# Reading a nanobody's interface with a bacterial nucleotidyltransferase domain

The starting design is a nanobody that rests all three CDR loops and part of its framework against a bacterial polymerase beta nucleotidyltransferase domain-containing protein. Every structure and outcome here is predicted, not measured.

Target: MNIDNLTRDSIKQEIVKCLSGEGEIRKIVIFGSFIKSCDPHDIDIAVFEDSADSYLTLALKYRQKMRLLSRRIPVDVFPLRTGVHEASFLVEVEKGEVIYEK

Starting design: EVQLLESGGGEVQPGGSLRLSCAASGFTIIAYMESWYRQAPGKQREWVSTIFDTGKTFYAESVKGRFTISRDNAKNTLYLQMSSLRAEDTAVYYCAKIGYTLEDFGNRRTVKEYWGQGTLVTVKP

Predicted starting complex, target first:
């Protein structure tokens, strides 16, 4: 399924609307097939955060906030603590598009 | 102290296959991100592949289509299936897990990074 640029922009805006109210979120990056492909199977988003909350708490919160979008296209949310030590994985995220940053 | 142990390294001819394994000794790590890295002599360590707790996988471009990362939940073991091996794949391979132990779960919010000691893979010229 080809997704045109207007639909892509609408999806990006919806993600930011759903997540940017969370005070701990510093940056959101879309990466993977949504950026690389005309026919993406899912949306991969890295959510860079500086929360004191556990990974599980954050993953459940962000996934819940993405529920409505996930009904239309699968959304994979990856909370990443700022200062992530796996710098080489960040290369794949760095190829992505920053859609929010404060 | 929690340690990861890699195994499955060795010598192989070009075009051959190996399967690397990684497990924690004496502990269960609840990991949300598990990775393989490698370091060739005289080079910086480079990322190879990552698997997330959701099952989603990612690969470095140099290994796509040849390497497969996987996990056996029953054995709490991370794997790297390597095929079509080339001389440039010769390196010490390290596993890493980002997560926490069961002792940390209830009252702990600390994410920890666990590394192994490495296993050598040699692909003959």
């Amino acid at each position: 399924m080809n997704i045109d640029n207007l639909t892509r922009d609408s999806i990006k805006q919806e993600i930011v609307k759903c997540l940017s109210g969370e005070g701990e979120i510093r940056k959101i990056v879309i990466f993977g097939s949504f950026i690389k492909s005309c026919d993406p199977h899912d949306i991969d988003i890295a959510v860079f955060e500086d929360s004191a909350d556990s990974y599980l708490t954050l993953a459940l919160k962000y996934r819940q906030k993405m529920r409505l979008l996930s009904r239309r296209i699968p959304v994979d949310v990856f909370p990443l603590r700022t200062g992530v030590h796996e710098a080489s994985f960040l290369v794949e995220v760095e190829k992505g598009e920053v859609i929010y940053e404060k | 102290e929690v340690q990861l142990l890699e195994s499955g390294g060795g010598e192989v001819q070009p075009g051959g296959s190996l399967r690397l394994s990684c497990a924690a000794s004496g502990f269960t790590i609840i990991a949300y991100m598990e990775s393989w890295y490698r370091q060739a002599p005289g080079k910086q360590r480079e990322w190879v592949s990552t698997i997330f707790d959701t099952g989603k996988t990612f690969y470095a471009e140099s290994v796509k289509g040849r390497f497969t990362i996987s996990r056996d939940n029953a054995k709490n073991t991370l794997y790297l299936q390597m095929s079509s091996l080339r001389a440039e794949d010769t390196a010490v391979y390290y596993c890493a897990k980002i997560g926490y132990t069961l002792e940390d779960f209830g009252n702990r919010r600390t994410v920890k990074e666990y590394w192994g000691q490495g296993t050598l893979v040699t692909v003959k010229p």

Numbering runs sequentially along each chain. Target residues are labelled as such; all others are the binder's.

In CDR2, K56 forms salt bridges with target D42, D44 and D76, while F52 and F58 meet an aromatic patch of target F31, F78 and F89. CDR1 lies against target Y55 and L80, and CDR3 reaches target A52, D53 and H85.

## CDR3 and the interface rim

Problem 1: Rate T54N, R109Y, V111A and E113I as a joint modification to binding.

Solution: Beneficial, by prediction; this mutant becomes the running best. E113 sits near another acid, target E86, and I113 replaces that likely repulsion with packing. Y109 holds less contact than the arginine, N54 and A111 only graze the target, and binder D53 loses its hydrogen bond to target Y55. No single edit can take the credit.

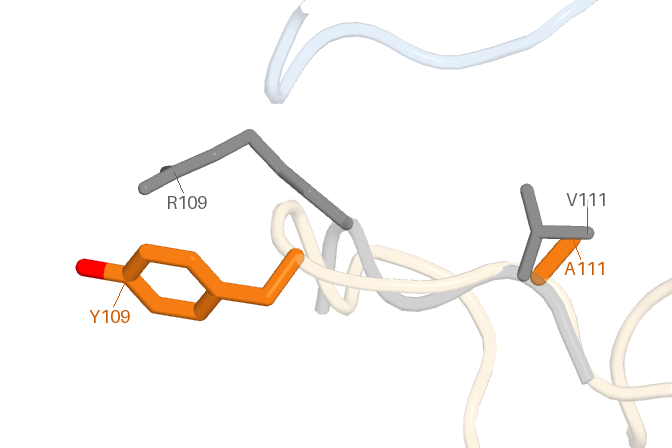
R109Y and V111A, with the old binder laid onto the new pose, old side chains gray and new ones orange; target residues, blue elsewhere, are too distant to draw. Each close-up shows one of several predicted models, with close polar atoms joined by dashes; the text goes by what most predictions agree on, which may be fewer bonds.

Problem 2: I29V in CDR1: keep or toss, binding-wise?

Solution: Either. Predicted binding is about the same, and the running best retains I29. Neither side chain steadily touches the target, and contacts gained by Y37 and F58 bring no clear advantage.

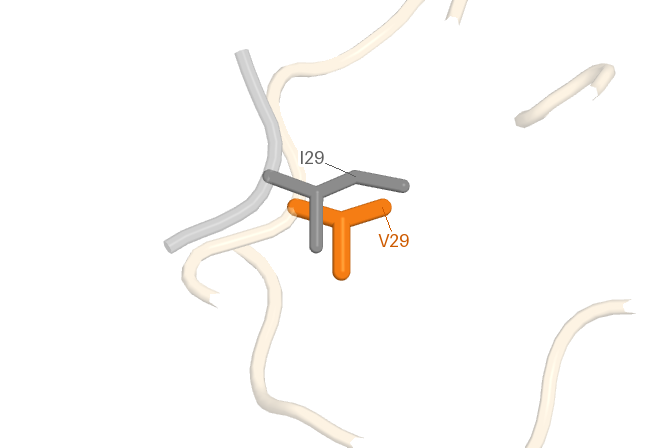
I29V, with no target residue near enough to draw.

## CDR1, CDR2 and the aromatic surface

Problem 3: Are Y32I, M33I, F52Y and T110V likely to make the binder stickier?

Solution: No, it is predicted to be far less sticky, with no reliable pose. Y32I removes a ring from beside target Y55, and F52Y adds a hydroxyl near the nonpolar target F78 and L90. Either could hurt, as could reshaping M33 against target F89.

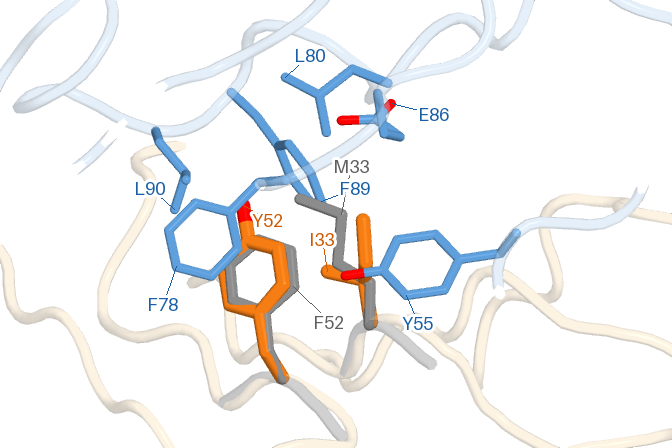
F52Y and M33I laid onto the earlier pose, near target Y55, F78, F89 and L90.

Problem 4: Does Y32P render the binder less effective at binding?

Solution: Yes, far less effective in the model, which cannot place the mutant confidently. Proline removes the ring that meets target Y55 and restricts the CDR1 backbone, perhaps in a way this loop sequence cannot accommodate.

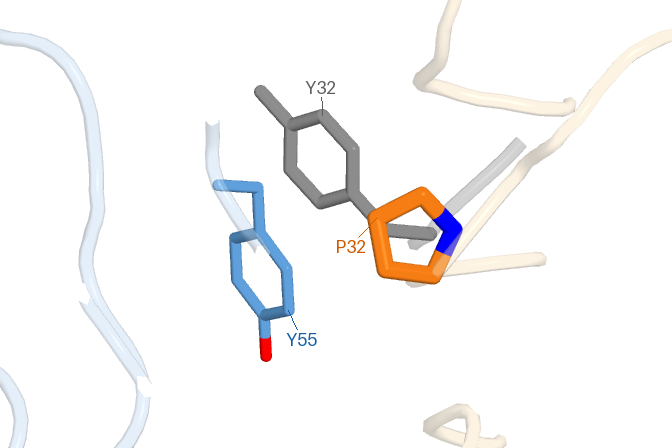
Y32P beside target Y55.

Problem 5: Predict the outcome of K56T, F58D, Y59F and Y109L on complex formation.

Solution: It is predicted to be strongly disfavoured, and no dependable pose emerges. Short, neutral threonine cannot replace the K56 salt bridges, while aspartate puts charge where F58 meets target F31 and F78. These seem likelier causes than the edits at Y59 and Y109, whose contacts are faint.

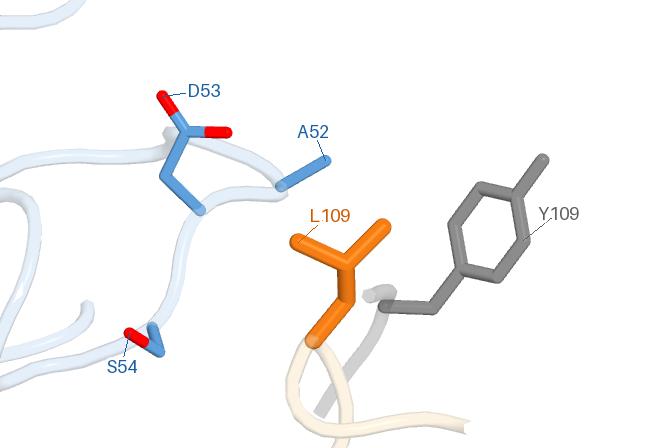
Y109L laid onto the earlier pose, near target A52, D53 and S54.

## The base of CDR3 and the central face

Problem 6: Any binding benefit from K112S in CDR3?

Solution: Yes, a predicted benefit, and S112 joins the running best. Neither residue holds a target contact, so the effect may be indirect. Framework Y37 gains a hydrogen bond to the backbone of target F89, and F58 gains contact with target E92.

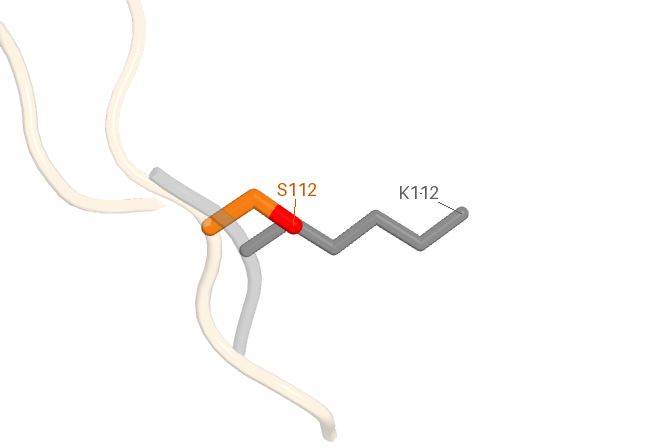
K112S, with no target residue near enough to draw.

Problem 7: Rate T50D, N54D, F58Y and I98P as a modification to binding.

Solution: Very harmful, by prediction, with the pose left uncertain. T50D places charge against target F89, and N54D brings an acid near target D76. I98P removes a branched side chain from target V84, H85 and S88. Any of these, or the hydroxyl added at 58, could contribute.

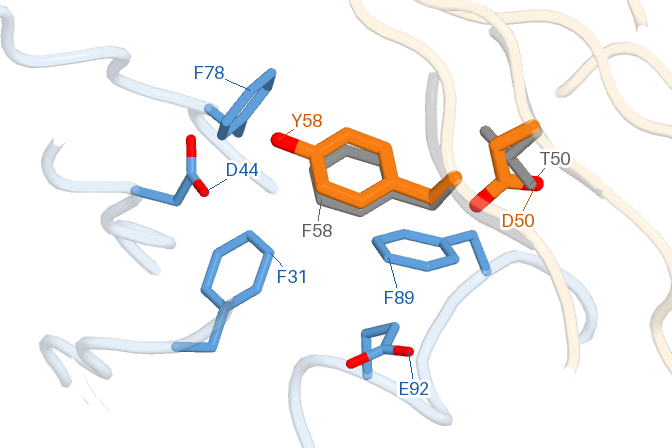
F58Y and T50D laid onto the earlier pose, near target F31, F78, F89 and E92.

Problem 8: Y32F, N54E, K56P and Y109E: keep or toss?

Solution: Toss; predicted binding worsens sharply, without a credible pose. CDR2 loses the lysine paired with the target's aspartates and gains a glutamate near target D76. Attraction plausibly turns to repulsion, though the other edits may share the blame.

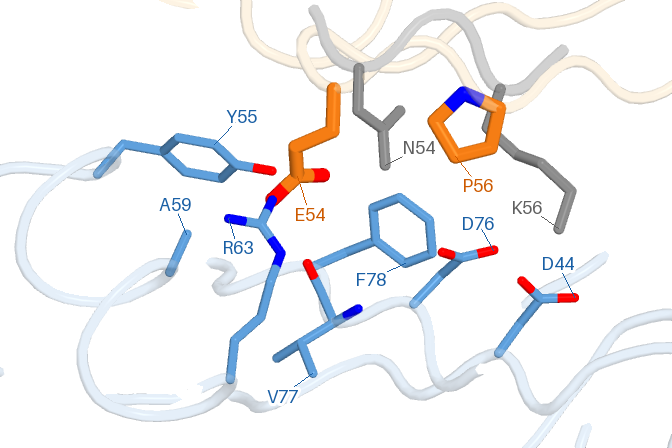
K56P and N54E near target D44, D76 and F78.

Problem 9: Are Y32A, N54T, I98D and R108Q likely to make the binder stickier?

Solution: No, it is expected to be less sticky. A32 only brushes target Y55, and D98 gives up the isoleucine's contacts with target V84, H85 and S88. The pose shifts and binder D53 regains its hydrogen bond to target Y55, apparently too little compensation.

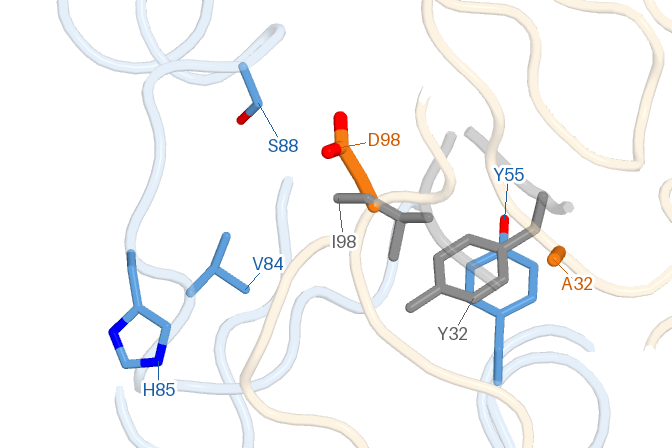
I98D and Y32A with target Y55, V84, H85 and S88.

Problem 10: Does A111V render the binder less effective at binding?

Solution: Yes, less effective, as computed. Both residues lightly touch target V84, but with valine, Y37 loses its hydrogen bond to target F89. This isolated reversal suggests that the smaller alanine lets the binder seat better.

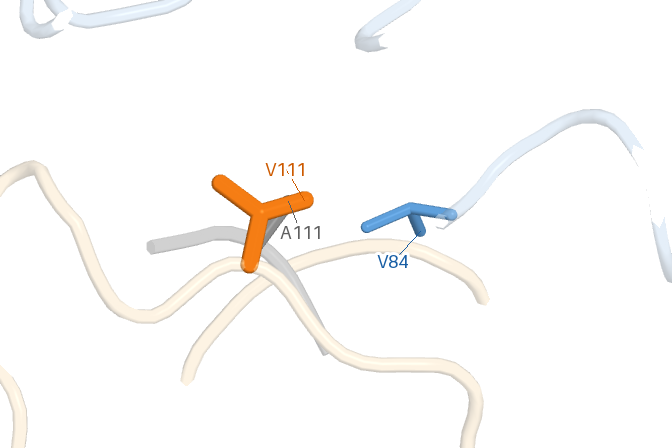
A111V beside target V84.

## CDR1, CDR3 and the surroundings of target Y55

Problem 11: Predict the outcome of Y32P on complex formation, now with S112 present.

Solution: Complex formation is again predicted to be strongly disfavoured, with no trustworthy pose. Y32 now lies against target Y55 and H85, and proline alone apparently cannot stand in for it.

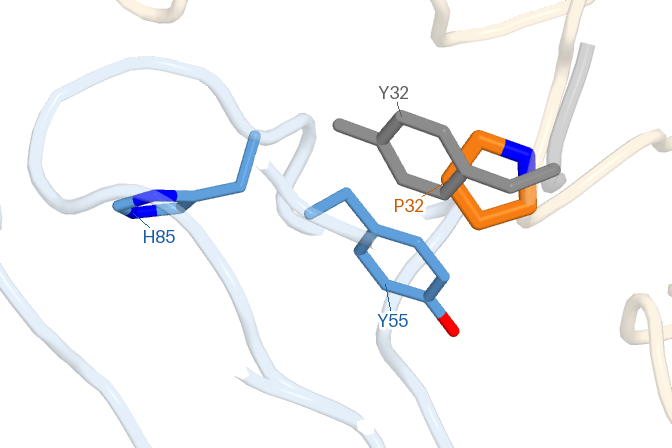
Y32P with target Y55 and H85.

Problem 12: Any binding benefit from I29V, I30S, Y32P and E103D together?

Solution: Yes, a predicted benefit, and all four enter the running best. P32 nestles against target Y55 and L80, S30 grazes target Y55, and Y100 gains contacts with target Y55 and R81. V29 and D103 make no steady contact. The neighbouring edits may let CDR1 accommodate proline's rigid backbone, but which companion matters is unresolved.

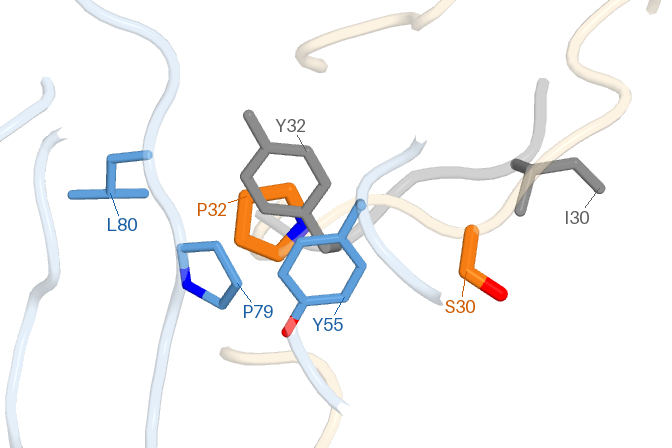
Y32P and I30S near target Y55, P79 and L80, with the old binder laid onto the new pose.

Problem 13: Rate the reversals S30I, N54T, Y109R and A111V as a modification to binding.

Solution: Very harmful, the model suggests. In the running best, Y109 now rests on target D53 and S54 and makes hydrogen bonds through its backbone to target A52 and R81. R109 keeps none of this, and T54 lacks the asparagine's hydrogen bond to target D76. A new salt bridge from R108 to target E49 does not appear to compensate.

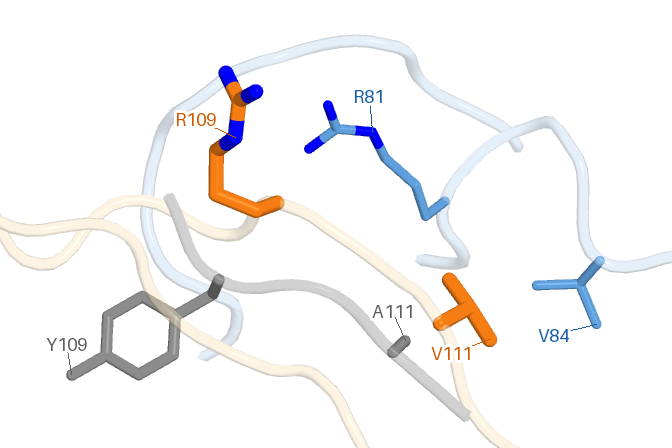
Y109R and A111V near target R81 and V84, with the old binder laid onto the new pose.

Problem 14: D53V, R108I, Y109K and A111F: keep or toss?

Solution: Toss; modelled binding is far worse, and the pose is unresolved. Lysine replaces the well-seated Y109 ring, while phenylalanine may crowd the space A111 fills beside target R81 and V84. Valine also cannot make binder D53's hydrogen bond to target Y55, though that cost is not isolated.

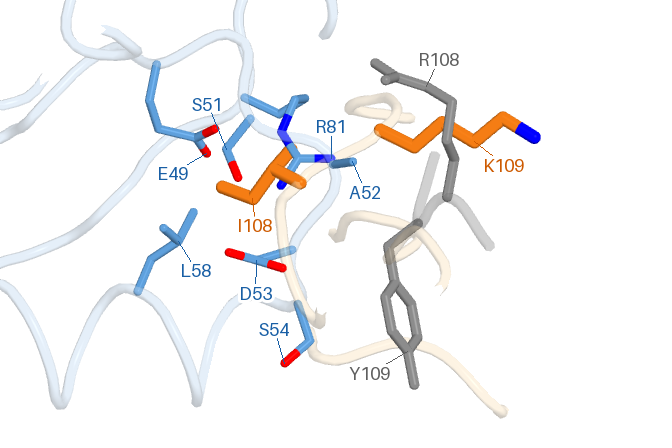
R108I and Y109K laid onto the earlier pose, near target A52, D53, S54 and R81.

## CDR2 and its neighbouring loops

Problem 15: Is D53I likely to make the binder stickier?

Solution: Yes, predicted to be stickier, and I53 joins the running best. It gives up the hydrogen bond to target Y55 but still lies against that residue and also reaches target L56. Nonpolar contact seems worth more on this helix than the polar bond. Y100 also gains contact with target S54.

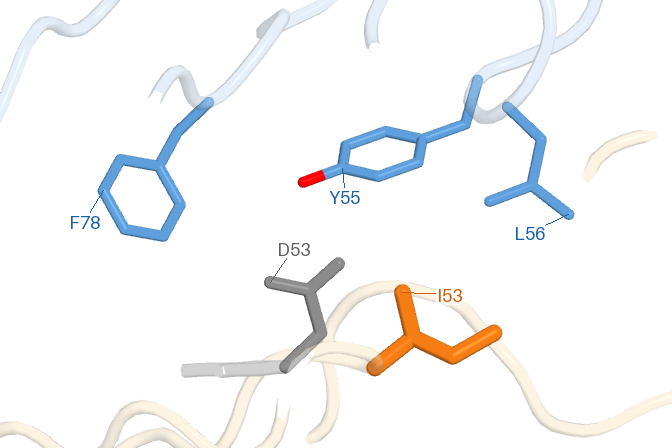
D53I with target Y55, L56 and F78.

Problem 16: Do I53W, N54R, F58I and N107Y render the binder less effective?

Solution: Yes, far less effective by prediction, with no convincing placement. Tryptophan may be too large against target Y55 and L56, and arginine may crowd the adjacent position. F58I also removes a ring from target F31, F78 and L90. Their effects cannot be separated.

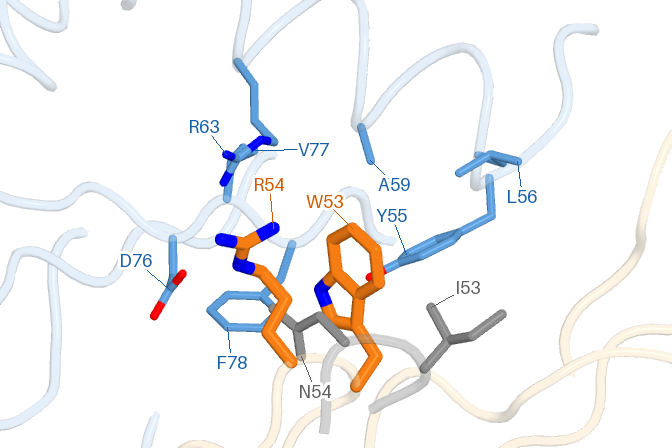
I53W and N54R near target Y55, L56, R63 and D76.

Problem 17: Predict the outcome of F52R on complex formation.

Solution: It is predicted to be strongly disfavoured, and no reliable pose remains. F52 sits against target F78 and L90. Arginine would bring a charge that prefers water into this hydrophobic patch, a plausible reason for so large a loss from one edit.

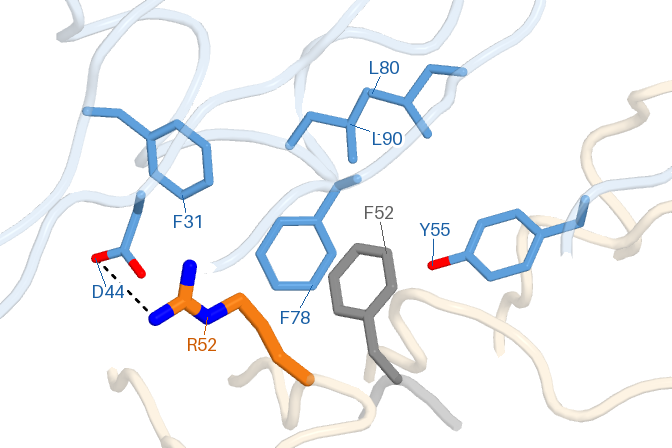
F52R among target F31, F78, L80 and L90.

Problem 18: Any binding benefit from M33T, I98T, Y109M and A111W?

Solution: None. The set is a large predicted liability. Both threonines lose packing against target H85, and M109 loses the tyrosine's contacts. W111 still meets target R81 and V84, but Y100 leaves target S54 and Y55, and I53 leaves target L56, suggesting a widely loosened fit.

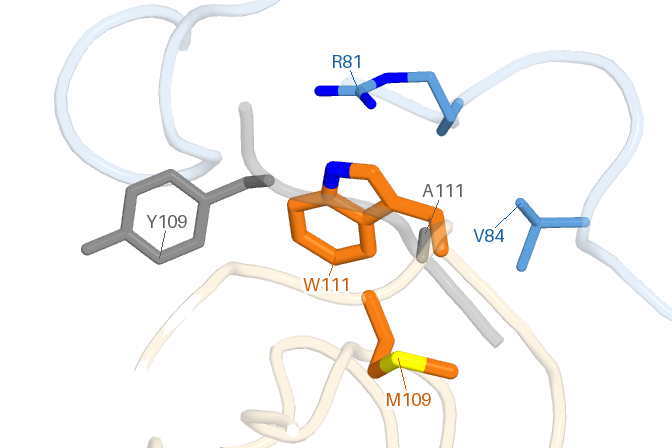
Y109M and A111W near target R81 and V84, with the old binder laid onto the new pose.

Problem 19: Rate N54V as a modification to binding.

Solution: Very harmful, as predicted. N54 only skims target D76 and F78, too little contact to explain the size of the loss. V54 has no steady contact, W47 parts from target F89, and I53 from target L56. Asparagine may support a CDR2 turn that branched valine resists.

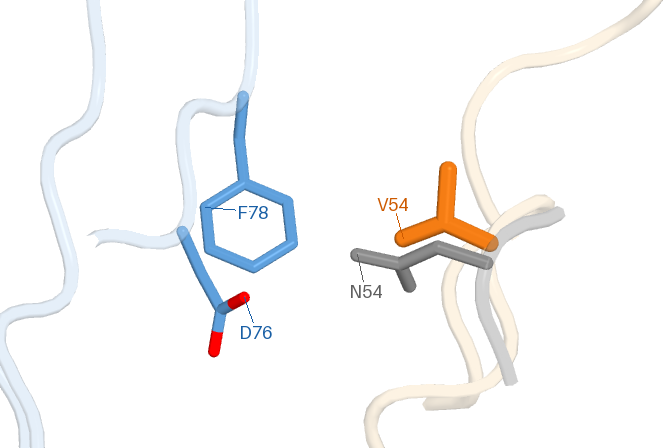
N54V near target D76 and F78.

## What this target wants from a binder

The best design overall is the mutant from Problem 15: EVQLLESGGGEVQPGGSLRLSCAASGFTVSAPMESWYRQAPGKQREWVSTIFINGKTFYAESVKGRFTISRDNAKNTLYLQMSSLRAEDTAVYYCAKIGYTLDDFGNRYTASIYWGQGTLVTVKP

It carries I29V, I30S, Y32P, D53I, T54N, E103D, R109Y, V111A, K112S and E113I. Its predicted binding is far better than the starting design's, and its interface is confidently modelled.

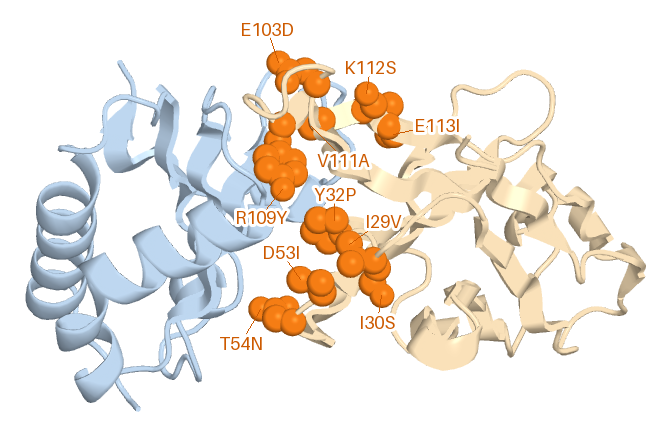
The final complex, with the target pale blue, the binder pale orange and side chains that differ from the start as orange spheres.

The predictions favour a hydrophobic core with a well-placed positive charge. Aromatic F52 and F58 cover target F78 and L90, with framework W47 alongside on target F89. K56 pairs with target D42, D44 and D76. Of these positions, only 52 is tested alone.

Around target Y55 and L56, they favour nonpolar I53, with Y100 nearby and asparagine retained at 54. In CDR3, they favour hydrophobic I98 against target V84 and H85, aromatic Y109 along target A52 to S54, and small residues at 111 and 112.

They argue against charge in the hydrophobic patches, acids facing the target's aspartate cluster, valine at 54 and added bulk at 111. Proline at 32 depends on context: it is strongly disfavoured alone, yet belongs to the best design when its companion edits come with it.